Designing a minibinder against methionine–tRNA ligase

The target is methionine–tRNA ligase from the Patescibacteria group, an enzyme that attaches methionine to its tRNA. The sequence used may be just one domain of it.

Target sequence: MINIDDFAKVEIKVGLVTQAEDVEKSNKLIRLQVDFGKEELRTIFTGVRTFGYAPEDFTDKQFLFVTNLEPRKMMGEESQGMILAVDGQDKPFFVTAAGLPLGAKVS

The site includes a helix bearing I4, D5 and F7, a strand running from M82 to D87, and loop residues L100 and A104 to S107. The binder is a 78-residue minibinder that meets it with four strands and their loops. All structures, and the effects of all sequence changes, come from computer prediction rather than measurement.

Starting binder: MLSIRERSRAFLDSPEVRRRIEEDGHTARAGFLRDADGRVRAALIALGRPGSEPEELFLALITPETPEPEFRPARLIH

Folding the sequences together gives this model.
């Protein structure tokens, strides 16, 4: 994780989830395929099943992601980012970034 | 009506953030998301001690449902 002194180097981008699926051997992970425009799709894992989220909650929707972290190995695959959520009353809430251009960057 | 930039300044000047800076030794950093026309549509604010990972994140994002957003605690989900 990047420290606060280097926060300006963190890239947070708008991405469209083109495909989402439960990870078969995990009770926490959903695998996302995310399109940031003008680059290859990224595979991003997120541990949200325990909060009651399902693939259909993400598919064909736009969200914010951190995209410049070191890839992490998850279930034998690389996770190439992390999804951003706001705290909700009972669980994290994912605010959709609908209508924003893919790859729009927080800077 | 305040812009997201004005709301960010007000948040950074709020008693809660000033306390974290003055009493807890935190540093604050802000980043902004722009649409294709260059208009700021979201702000992300990070608070934390120098040399450490951010301890708190806050997001304000303009949506049709929330044209005047407030900052909400946020986090990254593994």
């Amino acid at each position: 994780m990047i420290n606060i002194d280097d926060f300006a180097k963190v890239e947070i981008k708008v991405g469209l989830v083109t495909q989402a699926e439960d990870v078969e051997k995990s009770n926490k992970l959903i695998r996302l395929q995310v399109d940031f425009g003008k680059e290859e799709l990224r595979t991003i894992f997120t541990g949200v099943r325990t909060f009651g989220y399902a693939p259909e909650d993400f598919t064909d929707k736009q969200f914010l992601f951190v995209t410049n972290l070191e890839p992490r190995k998850m279930m034998g695959e690389e996770s190439q980012g992390m999804i951003l959520a706001v705290d909700g009353q009972d669980k994290p809430f994912f605010v959709t970034a609908a209508g924003l251009p893919l790859g729009a960057k927080v800077s | 009506m305040l812009s997201i930039r004005e709301r960010s300044r007000a948040f950074l000047d709020s008693p809660e953030v000033r306390r974290r800076i003055e009493e807890d030794g935190h540093t604050a950093r802000a980043g902004f998301l722009r649409d294709a026309d260059g208009r700021v549509r979201a702000a992300l604010i990070a608070l934390g001690r120098p040399g450490s990972e951010p301890e708190e994140l806050f997001l304000a994002l303009i949506t049709p449902e929330t044209p005047e957003p407030e900052f909400r605690p946020a986090r990254l989900i593994h």

Step 1. G to F at position 48 is predicted to diminish binding. This glycine in the binder's second strand only grazes target I4. The variant cannot be placed reliably on the target, so a lack of room for the ring is only a guess.

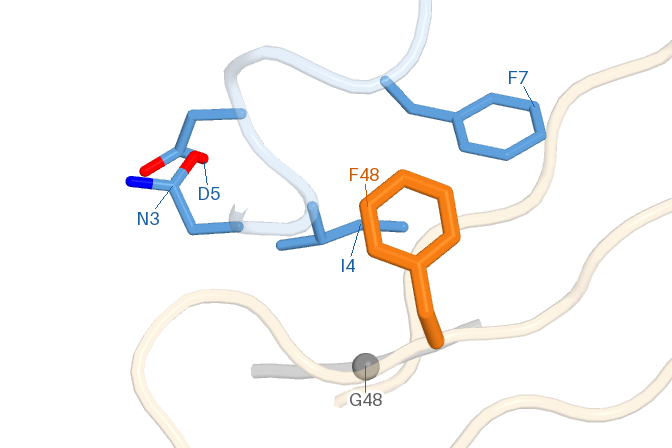
G48F overlaid on the earlier pose near target N3, I4, D5 and F7, with the old side chain gray, the new one orange and target residues blue. Here and below, any dashes link polar atoms that lie close in one sampled model; a bond that most other predictions lack is treated as absent in the text.

Step 2. With L to I at position 33, computed binding stays about level. In the first strand, leucine rests against target V14, A104, K105 and V106. Isoleucine keeps A104 and V106 and trades the others for L64, apparently an even exchange between similar hydrophobic side chains.

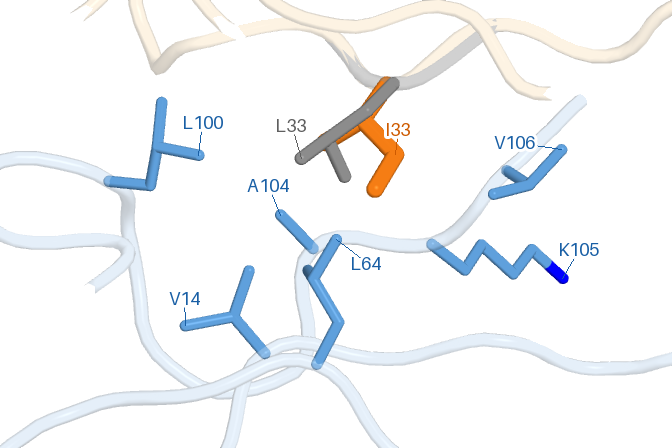
L33I beside target V14, L64, A104, K105 and V106.

Step 3. Four substitutions come together: A to S at position 28, G to K at 31, E to A at 55 and L to V at 61. Computed binding goes up sharply. In the first strand, where glycine hardly reached the target, K31 lies along F7, A8, V106 and S107 and hydrogen bonds to the backbone of A8 and V10. Lysine suits such a spot, with a hydrocarbon stem for packing and an amino tip for carbonyl oxygens.

Loop residue A55, unlike the glutamate, forms a backbone hydrogen bond with target I2 and touches N3 and I4. S28 makes no lasting contact, and V61 meets target V95 as leucine did. Positions 31 and 55 are plausible contributors, though neither is isolated here. All four substitutions carry forward in the best design so far.

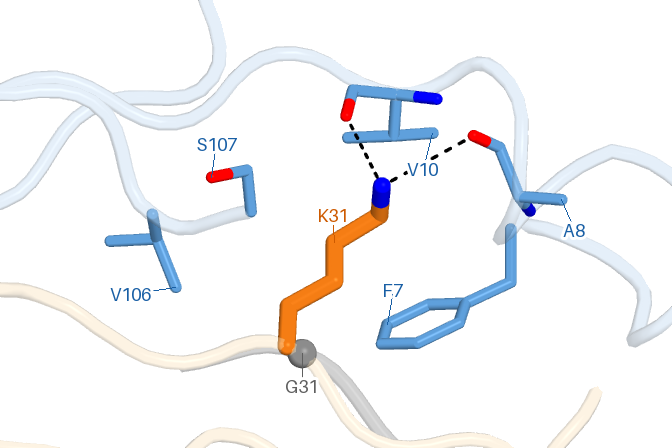
G31K with target F7, A8, V10, V106 and S107.

Step 4. Combining D to M at position 35, L to K at 44, G to L at 51 and L to F at 76 is predicted to diminish binding greatly. No dependable pose emerges. Previously, binder L44 sat against target F7, I12 and L84, and L76 against I2, V66, M82 and L84. In the loops, G51 bonded through its backbone to target N3 and D5, while D35 skimmed L100 and P101. A charge on the hydrophobic patch at 44 is one suspect among several.

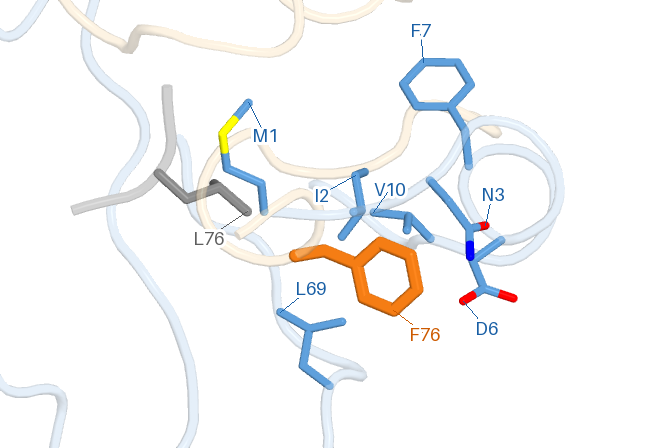
L76F overlaid on the earlier pose, near target I2, F7, V10 and L69.

Step 5. L to A at position 33 is predicted to boost binding. Leucine was touching target V14, L100, A104 and V106, and alanine keeps only L100 and V106. Lost contacts do not explain a gain, but a smaller side chain may let the strand settle more comfortably. A33 joins the best design so far.

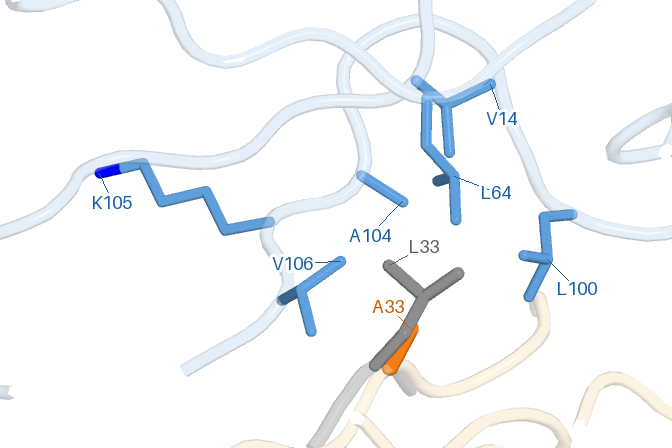
L33A among target V14, L100, A104 and V106.

Step 6. After K to R at position 31, D to L at 35, G to N at 51 and E to D at 53, computed binding goes down steeply. R31 bonds to the backbone of target F7, V10 and V106, but no longer packs against A8 or V106. N51 keeps the bond to target D5 and loses the one to N3, while positions 35 and 53 remain peripheral. Binder A55 also loses its bond to I2. The damage may be spread over several positions.

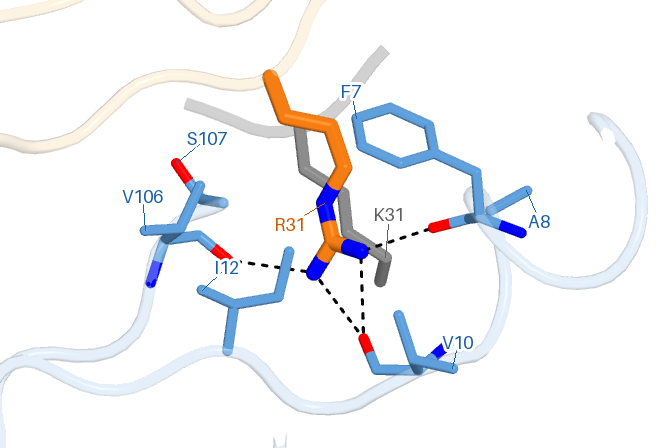
K31R with target F7, A8, V10, V106 and S107.

Step 7. A to N at position 33 sends computed binding far down. Alanine's contacts with target L100 and V106 give way to a faint touch on I12 and V14. A polar amide probably finds no partner in these greasy surroundings, where leucine and isoleucine are tolerated and alanine fares best.

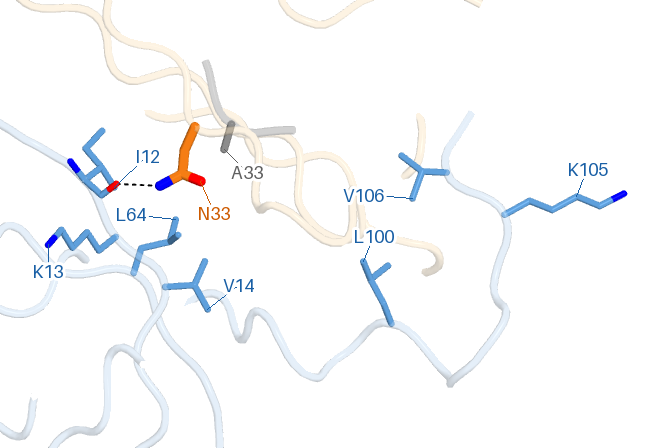
A33N near target I12, V14, L100 and V106.

Step 8. R to Y at position 29 is predicted to diminish binding markedly. This first-strand arginine lies against target I4 and F7 and hydrogen bonds to the backbone of I4. Tyrosine keeps the packing and adds A8, but drops the bond, which suggests that the bond is worth more than the extra surface.

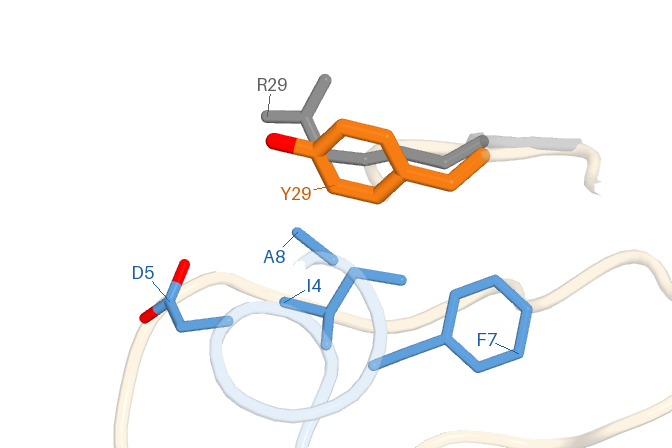
R29Y beside target I4, F7 and A8.

Step 9. With A to V at position 74, computed binding goes down a long way. In the fourth strand, alanine touches target V86, and valine reaches A85 too. However, binder L59 loses V86, and binder R72 loses its bond to the backbone of target D87. The branched side chain may wedge apart a close fit.

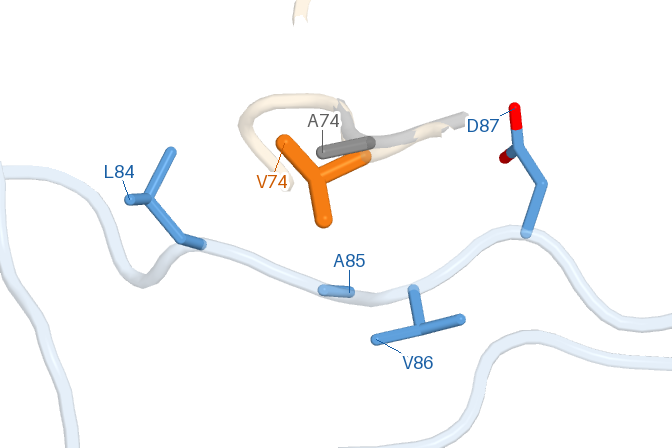
A74V against target A85, V86 and D87.

Step 10. R to K at position 29, A to L at 55, P to L at 73 and I to S at 77 are together predicted to diminish binding severely. K29 lacks arginine's bond to target I4. L55 adds packing against target I2 and F7, and L73 keeps proline's contacts with D87. Near the binder's end, S77 gives up isoleucine's backbone bond to target I83 and its hydrophobic contacts with A85, P92 and F94. The losses at 29 and 77 are the likeliest causes.

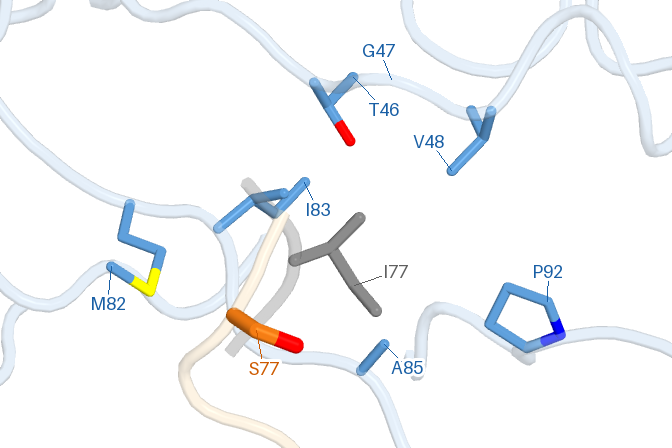
I77S near target M82, I83, A85 and P92.

Step 11. K to L at position 31 brings computed binding down heavily. Leucine packs against target F7, V10 and I12, but cannot make lysine's hydrogen bonds to A8 and V10. Nearby, binder A33 loses hold of L100 and V106. Hydrophobic bulk alone seems a poor replacement for lysine's reach and polar tip.

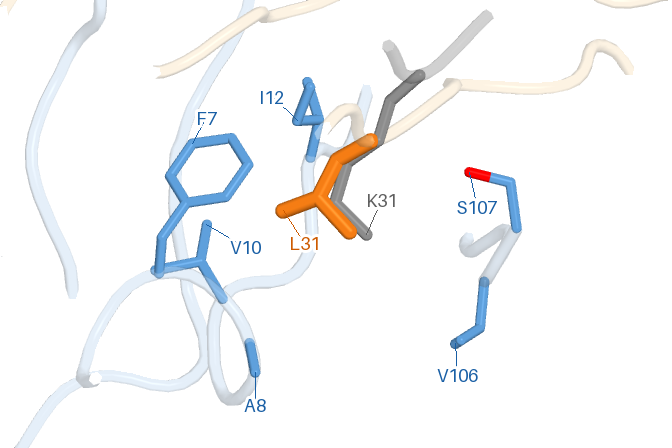
K31L with target F7, A8, V10 and I12.

Step 12. The substitutions are R to Y at position 29, L to M at 44, L to F at 57 and R to Q at 72, and computed binding goes down substantially. Y29, M44 and third-strand F57 add contacts with target A8, I12 and I2, respectively. Yet both replaced arginines take a hydrogen bond with them, to the backbone of target I4 and D87. Since Y29 alone gives a large drop, the other three cannot be judged.

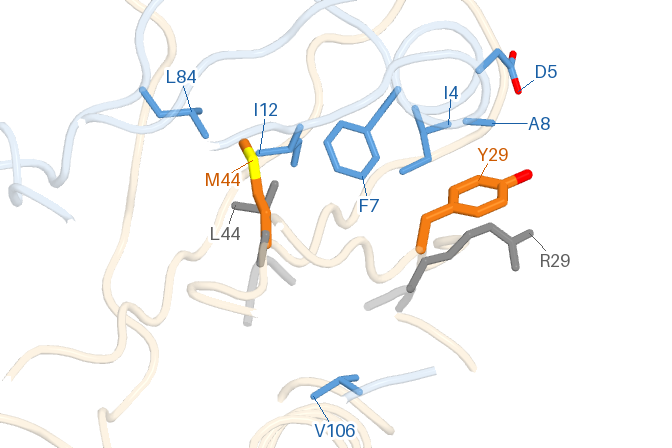
L44M and R29Y near target I4, F7, A8, I12 and L84.

Step 13. A to G at position 46, P to R at 50, A to D at 55 and P to F at 73 are predicted to diminish binding considerably. R50 gains a salt bridge to target D5, which proline only brushed, and F73 preserves the contacts with D87. But G46 loses alanine's packing on target F7, and D55 touches M1 in place of the bond to I2 and the contacts with N3 and I4. The salt bridge apparently cannot offset a looser grip around the helix.

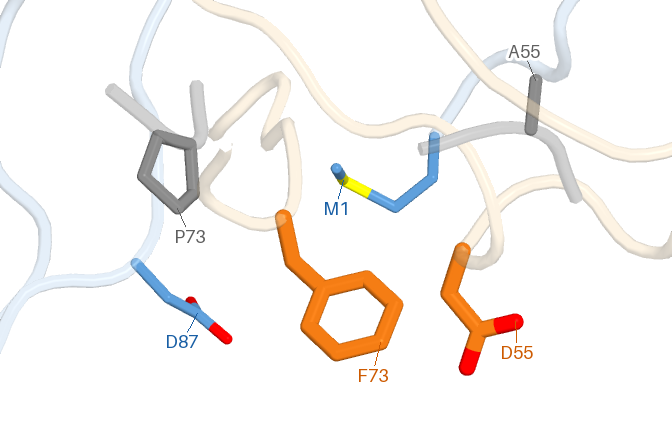
A55D and P73F with target M1 and D87, the old binder overlaid on the new pose.

Step 14. On changing L to F at position 47, computed binding goes down. Either side chain in this second-strand position makes only marginal contact with target I4, although binder A55 now loses its packing there. The contacts offer little further explanation.

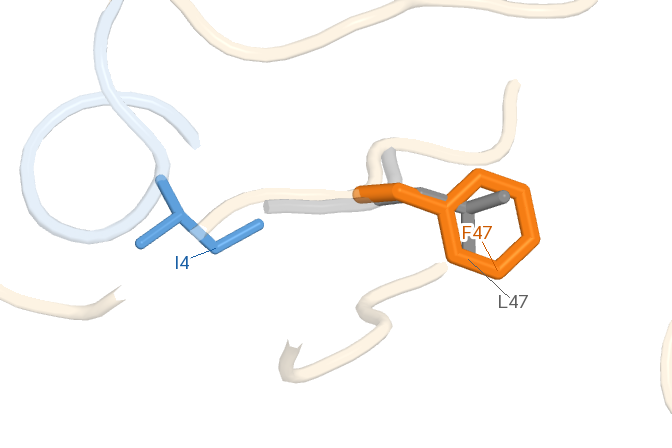
L47F near target I4.

Step 15. L to M at position 44, G to L at 48, A to L at 55 and H to E at 78 are predicted to diminish binding strongly. The pose becomes too uncertain to read contacts from. Before, these positions met target F7 and L84 (44), the edge of I4 (48), I2 to I4 (55), and G47, R72 and M82 (78). As in step 1, bulk at 48 coincides with an uncertain pose, but it is not isolated here.

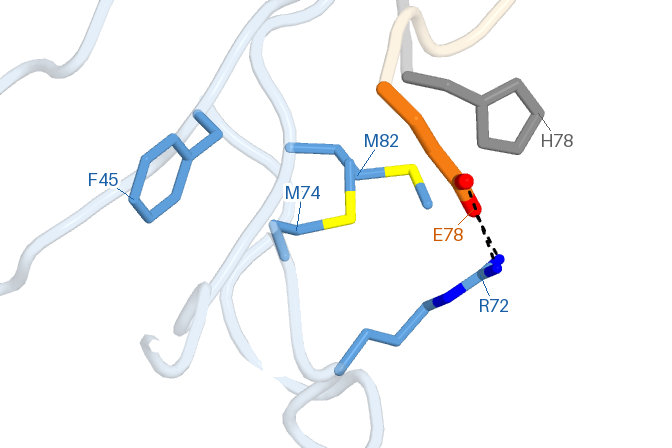
H78E near target F45, R72, M74 and M82.

Step 16. H to L at position 78 leaves computed binding essentially unchanged. At the binder's last position, leucine keeps the backbone bond to target G47 and the packing against target R72 and M82. It loses histidine's hydrogen bond to that arginine, which therefore seems dispensable. The best design so far keeps H78.

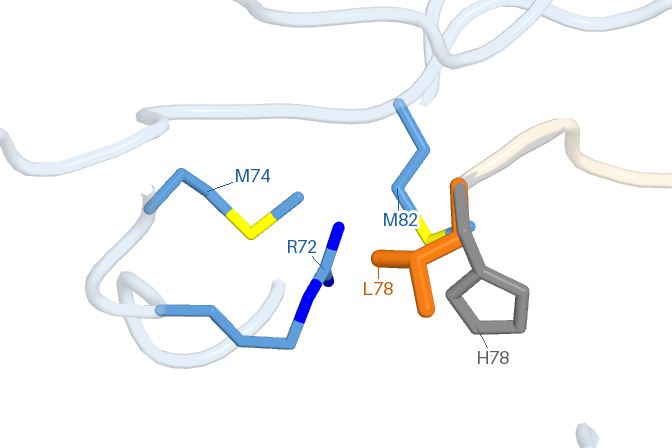
H78L beside target R72, M74 and M82.

The overall best is the design from step 5, carrying S28, K31, A33, A55 and V61. Its modelled interface is confident, and its predicted binding is far above that of the start.

Final binder: MLSIRERSRAFLDSPEVRRRIEEDGHTSRAKFARDADGRVRAALIALGRPGSEPAELFLAVITPETPEPEFRPARLIH

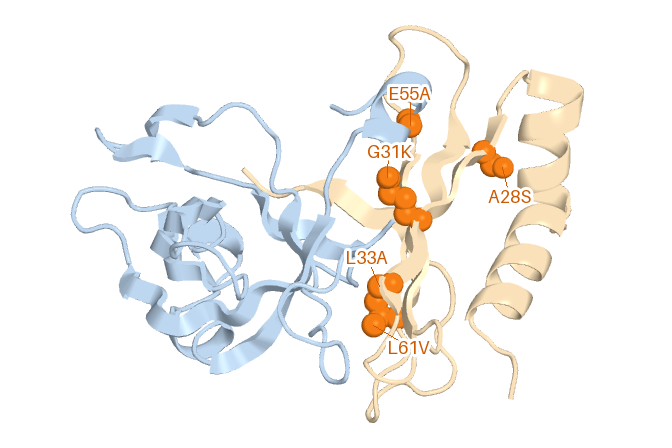
The final complex, with the target pale blue, the binder pale orange and side chains that differ from the start as orange spheres.

For this target, the predictions favor long side chains that both pack against the helix and hydrogen bond to nearby target backbone, as binder R29 and K31 do. They favor small, nonpolar alanine at 33, facing target L100 and V106, and at 74, facing V86.

The modelled interface also rests on backbone bonds from binder F32, A55, P73, R75, I77 and H78, a salt bridge from R75 to target D87, and hydrophobic packing by binder L44, L59, L76 and I77. Apart from position 78, which accepts leucine, these are either unchanged throughout or changed only in groups, so their individual needs are less certain.

The predictions argue against asparagine at 33, tyrosine at 29, leucine at 31, valine at 74 and phenylalanine at 47 or 48. Extra contacts appear to be a poor bargain when they cost a hydrogen bond to the target's backbone.